# Reshaping a nanobody against 4a-hydroxytetrahydrobiopterin dehydratase

A glutamate, flanked by an aspartate and an arginine, marked the loop between two strands in this site on an alphaproteobacterial 4a-hydroxytetrahydrobiopterin dehydratase. The binder was a nanobody. Every structure here was computed, and every binding outcome was inferred from those models without measurement.

Target sequence: MESGSSSVLPPGWSGDERRIAKIFTFASFPQAIAFMVEVAFFCEAANHHPDWTNTYRRVSVELTTHDAGRVTEKDLRLARHMDEVHGRLTGR

Starting nanobody, numbered sequentially: QVQLQESGGGVVGPGGSLRLACAFSGRTISEYNMAWFRQTPGEERDFVAAISRSGGIISYGDFVEGRFTITRDNAKNTVNLQMNFLKPEDTADYYCAARGHNGSVFQYPYWGQGTQVTVSS

In silico complex, binder last:
């Protein structure tokens, strides 16, 4: 676990010390793809990438830091970025 | 075998508070990740809150908006949900759930029977 203190996950994320996960839903398939493309730029800049799958209007995401064998701040930052992108694409 | 029993539900006015408790038995709660879900008739269950075995990871559903707090007391084999600033939309059956260390983080094999929370004006 990161630094040995408790962490509150971003809203809507589930998991434990091994991994965190969220399923994102979209109004359309192109919107789901746009989400993944926008997030991909952040992933390359951070050198940290999700385990994710797109099925039609859904993107299923799991995050962990493989070389640490656990959830780290890299995962939490990516999770928050995904939530920001999802909010911009789907809500106002 | 693992058994879960919720308590603390009831009727409260808008803006009120309730504290739900989940008694865990059959095994030691410290081996389990614990969660709360809620359900209204005819709807799928909504994720409310979860707390990992160690307490090191805590999560809340989007609709919670800082109003609820999940805690665990491994010495008493309990997990609690403090619910503040309750809204009519929070009216539901609330379920305690447990999952072990292994397996999917989305799947909870153990469930209680639920406790009803009603928020009425």
């Amino acid at each position: 676990m990161e630094s040995g203190s408790s962490s509150v996950l971003p809203p809507g994320w589930s998991g434990d010390e091994r991994r965190i996960a969220k399923i994102f839903t979209f109004a359309s398939f192109p919107q789901a793809i746009a989400f993944m493309v926008e997030v991909a730029f952040f992933c390359e800049a951070a050198n940290h990438h999700p385990d994710w799958t797109n099925t039609y209007r859904r993107v299923s995401v799991e995050l962990t830091t493989h070389d640490a064998g656990r959830v780290t701040e890299k995962d939490l930052r990516l999770a928050r970025h995904m939530d920001e992108v999802h909010g911009r694409l789907t809500g106002r | 075998q693992v058994q879960l029993q919720e308590s603390g539900g009831g009727v409260v006015g808008p803006g009120g508070s309730l504290r739900l408790a989940c008694a865990f038995s059959g095994r030691t709660i410290s081996e389990y990740n614990m969660a709360w879900f809620r359900q209204t008739p005819g709807e799928e269950r909504d994720f409310v809150a979860a707390i990992s075995r160690s307490g090191g990871i805590i999560s809340y559903g989007d609709f919670v908006e800082g109003r609820f707090t999940i805690t665990r007391d491994n010495a008493k084999n309990t997990v609690n949900l403090q619910m503040n600033f309750l809204k009519p939309e929070d009216t539901a059956d609330y379920y305690c759930a447990a999952r072990g260390h292994n397996g999917s983080v989305f799947q909870y094999p153990y469930w209680g029977q639920g406790t009803q929370v009603t928020v009425s004006s």

In the starting model, the binder's CDR2 loop paired with the target's backbone at Ser7 and Leu9 and touched its Asp16 and Glu17. CDR3 lay along the target's Gly15, Asp16, Arg18, Arg19 and Ala21 to Ile23. Each design was built on the running best and compared with it.

## R53L

Under R53L, predicted affinity held steady. The binder's Arg53, in CDR2, had no lasting target contact, and leucine only grazed the target's Glu17, so the charge probably contributed little. The swap was not kept.

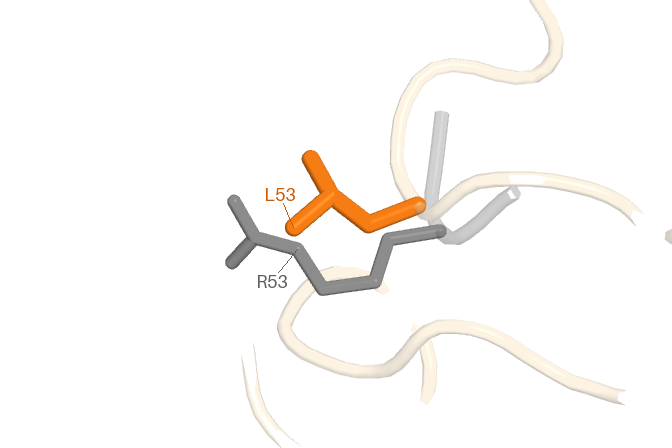
R53L, with no target residue near enough to draw; close-ups show old side chains gray, new ones orange and target residues blue. Only one of the repeated predictions is pictured each time, with dashes for its possible hydrogen bonds; only those that persist from model to model count as bonds in the text.

## S52N

S52N appeared inconsequential for predicted binding and was set aside. In CDR2, asparagine preserved serine's hydrogen bond to the target's Glu17 but lost its packing against Asp16. The binder's Arg53 gained a salt bridge to that glutamate while its Ser54 lost a hydrogen bond there, perhaps an even trade.

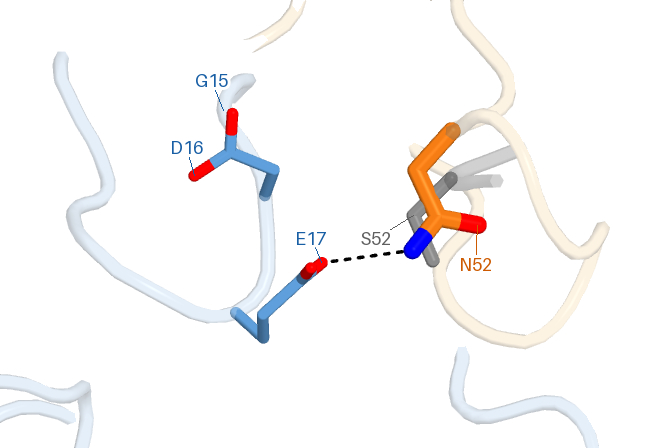
S52N beside the target's Gly15, Asp16 and Glu17.

## N33Y, S59F and F106Y

In this variant, the binder's modelled hold was far weaker, and no reliable pose emerged. Previously, CDR1's Asn33 had brushed the target's Asp16, CDR2's Ser59 had contacted Leu9 and Trp13, and CDR3's Phe106 had rested on Ala21, Lys22 and Ile23. All three grew, so crowding was plausible.

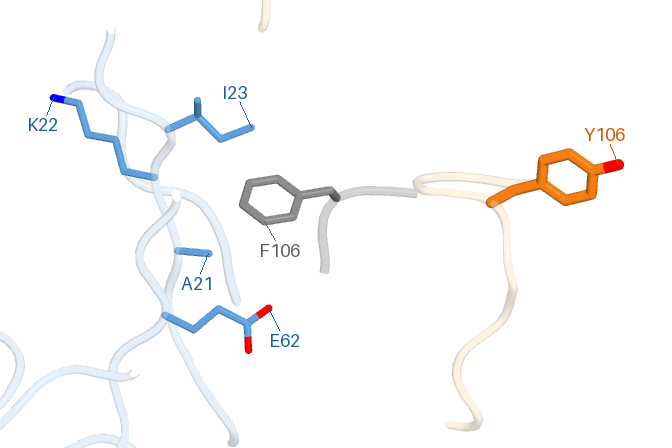
F106Y overlaid on the earlier pose, near the target's Ala21, Lys22 and Ile23.

## S52D, S54D and I58L

With these CDR2 swaps, binding was predicted to be far poorer, and the binder could not be placed confidently. Both serines had hydrogen-bonded to the target's Glu17, which aspartates would probably repel. Leucine also reshaped a side chain that had lain against the target's Val8.

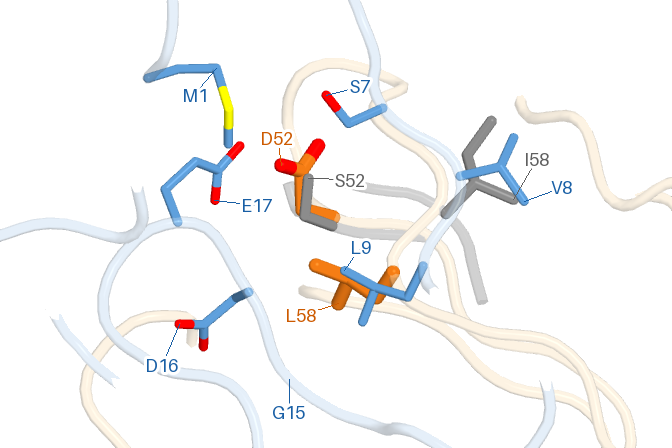
I58L and S52D overlaid on the earlier pose, near the target's Val8, Asp16 and Glu17.

## S52D, G55P and I57L

Computed against the running best, this trio was negative for binding and left the pose uncertain. Aspartate again approached an acidic patch, proline restricted CDR2's backbone, and leucine replaced an isoleucine fitted against the target's Leu9, Asp16 and Glu17. Any could have contributed.

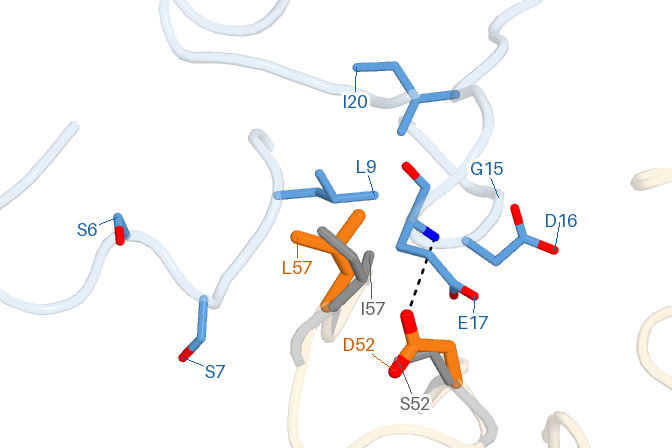
I57L and S52D near the target's Leu9, Asp16 and Glu17.

## S104P

Within CDR3, S104P did not alter predicted affinity. Serine had made no persistent contact, and proline merely skimmed the target's Arg19. The loop apparently tolerated the rigid ring, but the swap was not retained.

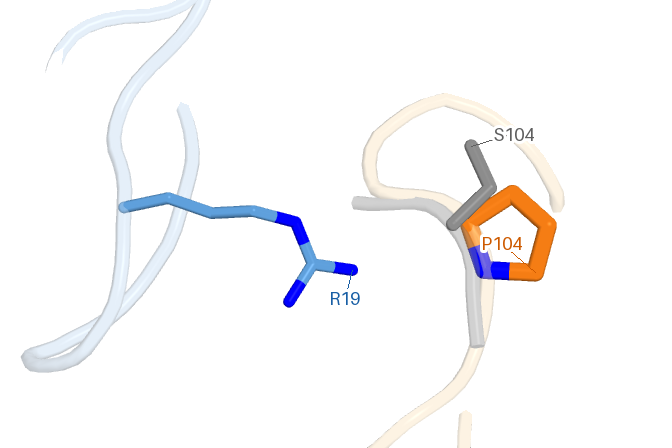
S104P beside the target's Arg19.

## G56F, S59F and F106I

Under these swaps, predicted affinity fell sharply, with no dependable pose. The binder's Gly56 had paired with the backbone of the target's Ser7, an arrangement a bulky ring might disturb. The design also enlarged binder position 59 and removed the aromatic ring facing the target's Ala21 to Ile23.

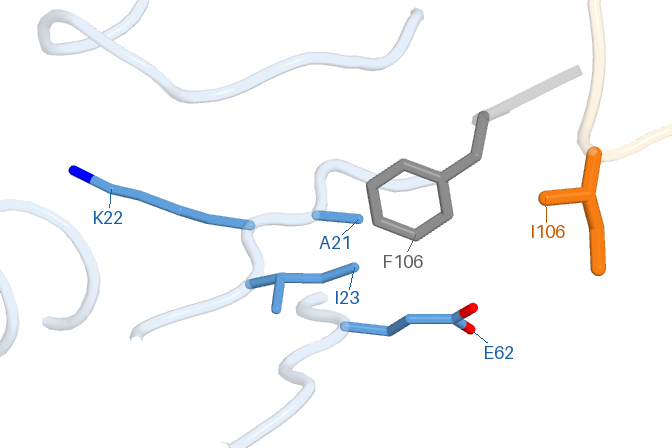
F106I overlaid on the earlier pose, near the target's Ala21, Lys22 and Ile23.

## N33R, S52I and S59Y

This combination appeared highly detrimental to predicted binding, and its placement was unresolved. Arginine might have complemented the target's Asp16, but isoleucine removed a hydroxyl bonded to its Glu17, and tyrosine added bulk beside its Leu9. Their effects could not be separated.

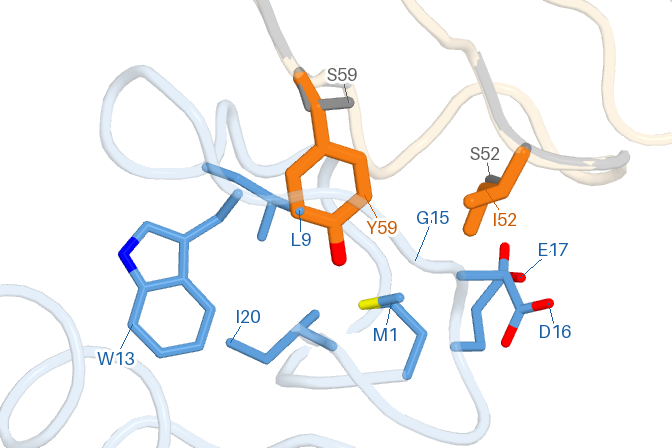
S59Y and S52I overlaid on the earlier pose, near the target's Leu9, Trp13, Asp16 and Glu17.

## H101P

In the H101P variant, the modelled hold was unchanged. Proline gave up histidine's packing against the target's Arg18 but kept CDR3's backbone hydrogen bond to it, suggesting that the imidazole was dispensable. The starting design remained the running best.

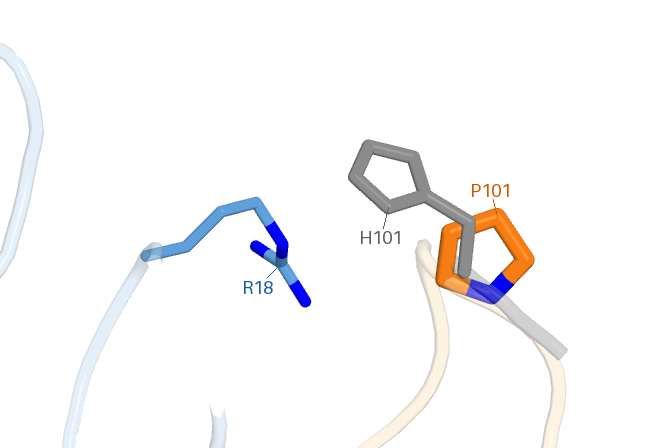
H101P beside the target's Arg18.

## R53L, H101L and Q107E

With these swaps, binding was predicted to be better, and all three were carried forward. The binder's Leu101 kept the backbone bond to the target's Arg18 and added one to Arg19, as did the binder's Gly103. Leu53 grazed the target's Glu17, while binder position 107 stayed out of steady contact. Better seating of CDR3 was a plausible cause, though neither CDR3 swap was tested alone.

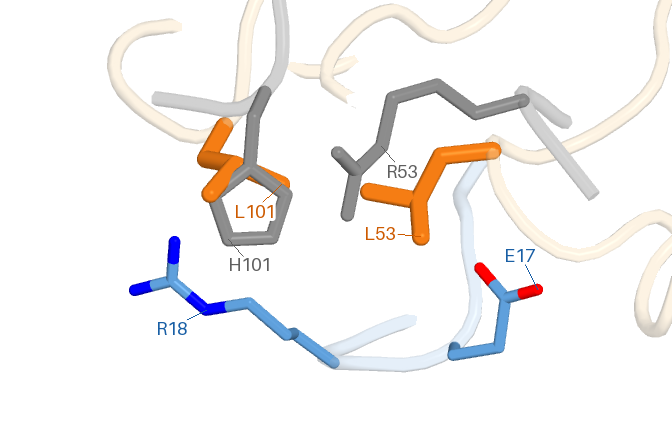
H101L and R53L near the target's Glu17 and Arg18.

## G100H

Computed against the new running best, G100H was negative for binding. Neither residue at this CDR3 position steadily touched the target. However, the binder's Arg99 lost its salt bridge to the target's Asp16, and Phe106 lost contact with the target's Ser14. A shifted loop may have outweighed a new backbone bond from the binder's Gly55 to the target's Ser6.

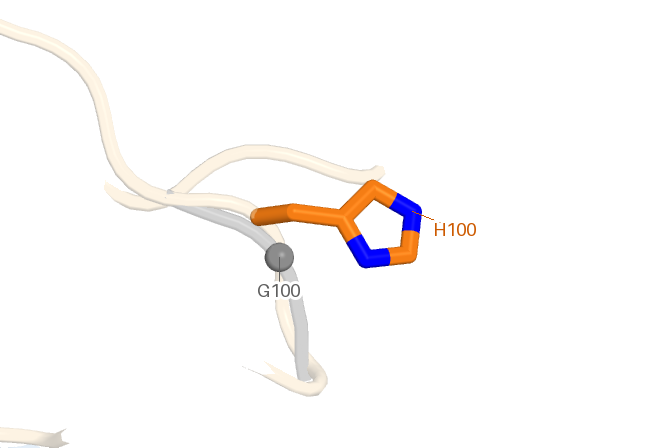
G100H, with no target residue near enough to draw.

## I57V, I58L and S59T

Within CDR2, these swaps greatly decreased predicted affinity and left no trustworthy pose. The original residues had packed against the target's Val8, Leu9, Asp16 and Glu17, with the binder's Ile58 also pairing backbone to backbone. Although each swap was conservative, this stretch apparently depended on precise shape.

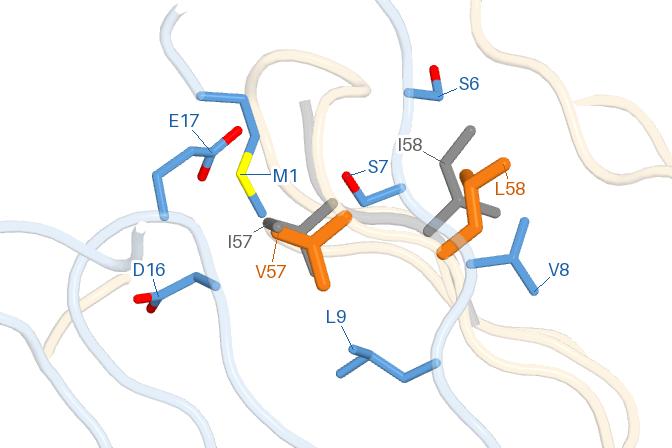
I57V and I58L near the target's Ser7, Val8, Leu9, Asp16 and Glu17.

## S54I, G55Y and V105K

Under these swaps, predicted affinity dropped steeply, and no convincing complex formed. Isoleucine removed a hydroxyl bonded to the target's Glu17, and tyrosine replaced a flexible CDR2 glycine. In CDR3, lysine brought positive charge to where valine had packed against the target's Ser14, Gly15 and Arg19, possibly causing repulsion.

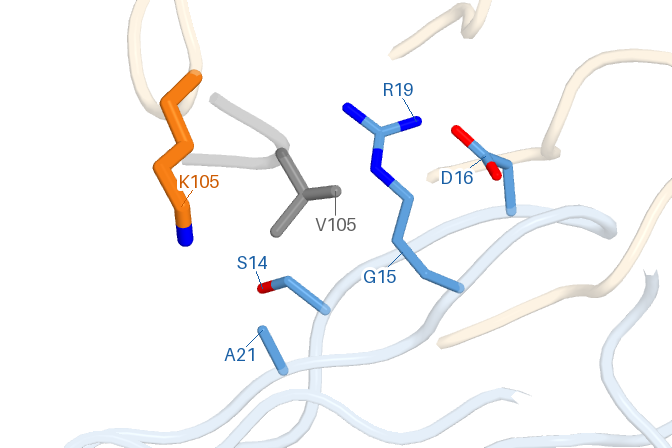
V105K overlaid on the earlier pose, near the target's Ser14, Gly15 and Arg19.

## L53R, S59F and L101W

This set appeared detrimental to predicted binding. The binder's Phe59 reached beyond the target's Leu9 to Trp13, Ser14, Gly15 and Ile20, showing that a ring could be accommodated. Yet the binder's Trp101 lost the backbone bond to the target's Arg19, and Arg53 only brushed the target's Glu17. Broader packing did not guarantee a better design.

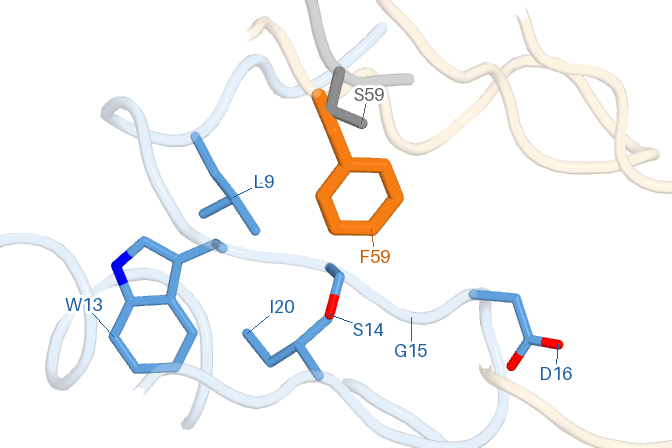
S59F among the target's Leu9, Trp13, Ser14, Gly15 and Ile20.

## G55Q, S59D and S104H

In this variant, the modelled hold was much weaker and the pose indeterminate. Aspartate placed a charge against the target's nonpolar Leu9, a likely penalty. The binder's Gly55 and Ser104, both only lightly in contact, were also enlarged.

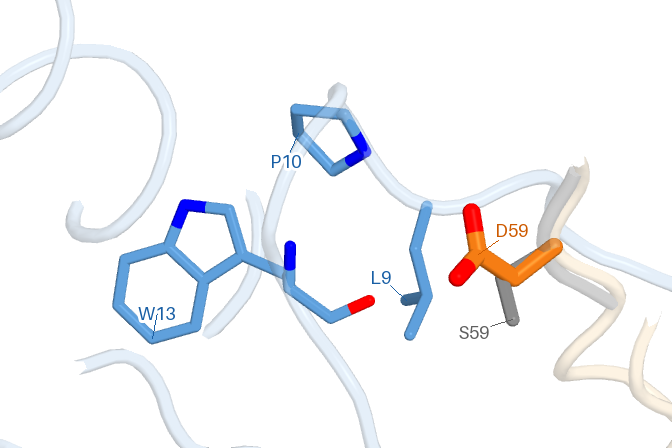
S59D overlaid on the earlier pose, near the target's Leu9, Pro10 and Trp13.

## N33S

With N33S alone, binding was predicted to be far poorer, with no reliable pose. In the running best, CDR1's Asn33 packed against the target's Asp16 and hydrogen-bonded to it. The shorter serine may have been unable to reach it in this setting.

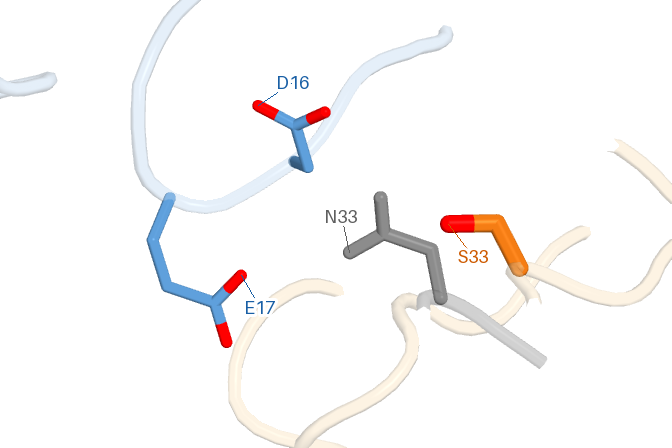
N33S near the target's Asp16 and Glu17.

## N33S, S52G and S54T

Computed against the running best, this trio was positive for binding and was carried forward. The binder's Ser33 now hydrogen-bonded to the target's Asp16, and Thr54 preserved both of serine's bonds to the target's Glu17. Gly52 made little contact, but the backbones of binder residues 53, 55 and 57 gained bonds to that glutamate. Removing a side chain may have let CDR2 close around the carboxylate and brought Ser33 within reach, although neither CDR2 swap was isolated.

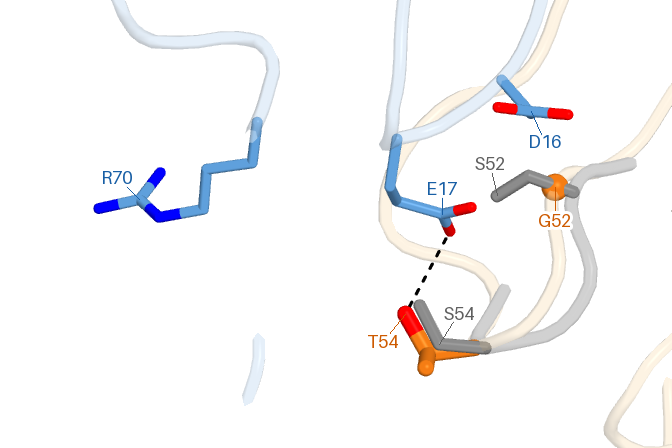
S52G and S54T near the target's Asp16, Glu17 and Arg70.

## G100H

Within this revised binder, G100H increased predicted affinity and was kept. Histidine still made no steady contact. The binder's Leu53 gained packing on the target's Asp16, and Val105 regained the target's Ser14, while the framework's Tyr60 left the target's Val8. The effect seemed indirect and dependent on background; the contacts did not fully explain the reversal.

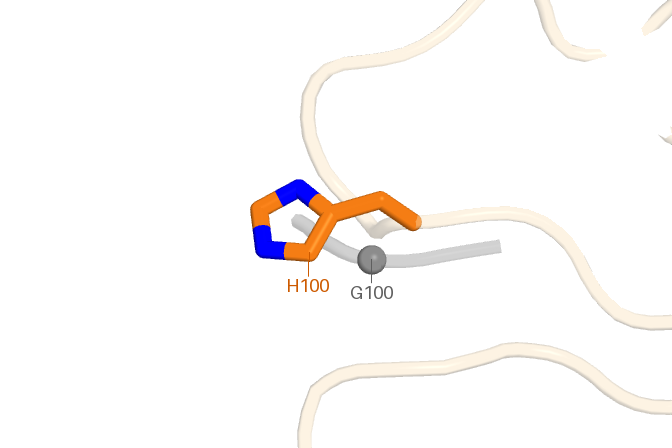
G100H, with no target residue near enough to draw.

## L53R, L101N and V105A

Under these swaps, predicted affinity went down. The binder's Arg53 lost leucine's packing on the target's Asp16 and Arg18. Asn101 kept only its backbone bond to the target's Arg18, and Ala105 scarcely reached the target's Arg19. CDR3 loosened elsewhere too, which new packing on the target's Val8 and Leu9 apparently could not offset.

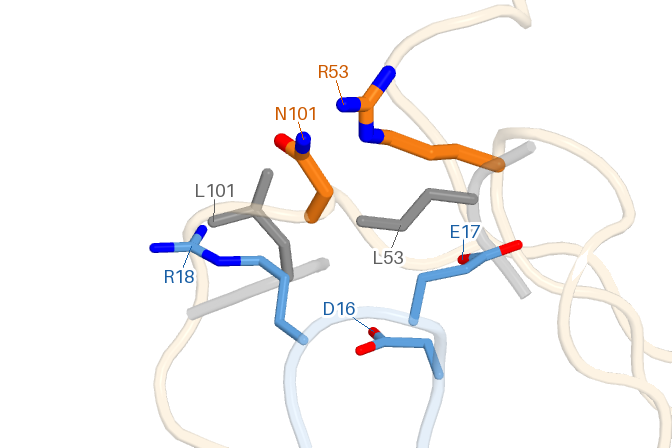
L53R and L101N near the target's Asp16, Glu17 and Arg18.

## What the target favored

The best design carried N33S, S52G, R53L, S54T, G100H, H101L and Q107E. Its predicted binding was far better than the starting nanobody's, with moderate confidence in the interface.

Final sequence: QVQLQESGGGVVGPGGSLRLACAFSGRTISEYSMAWFRQTPGEERDFVAAIGLTGGIISYGDFVEGRFTITRDNAKNTVNLQMNFLKPEDTADYYCAARHLNGSVFEYPYWGQGTQVTVSS

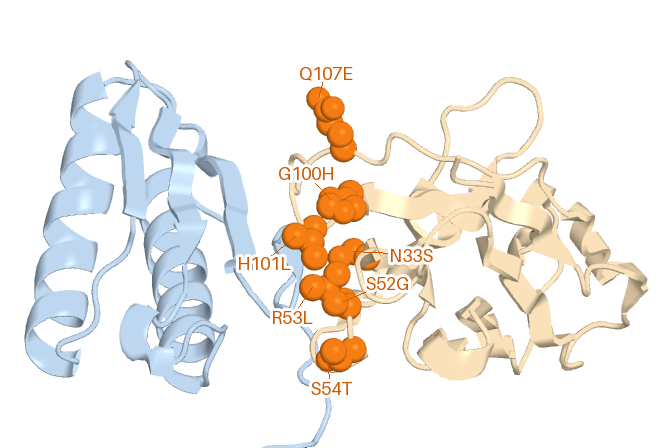
The final complex, with the target pale blue, the binder pale orange and changed side chains as orange spheres.

The predictions favored cradling the target's Glu17 with CDR2 backbone groups and a hydroxyl at binder position 54, alongside glycines at 52 and 55. The binder's Gly56 and Ile58 paired with the target's Ser7 and Leu9, while Ile57 supplied nonpolar packing. Around the target's Asp16 to Arg19, the models favored leucines at binder positions 53 and 101, plus CDR3 backbone bonds to both arginines. The binder's Val105 and Phe106 covered the target's strands at Ser14, Gly15 and Ala21 to Ile23.

The predictions argued against acids facing the target's Glu17, bulk at binder positions 55 and 56, and changes to 57–59, 105 or 106, though these warnings came from combined swaps. The binder's Ser33 and His100 were favored only with the remodelled CDR2, so they were best treated as parts of that combination.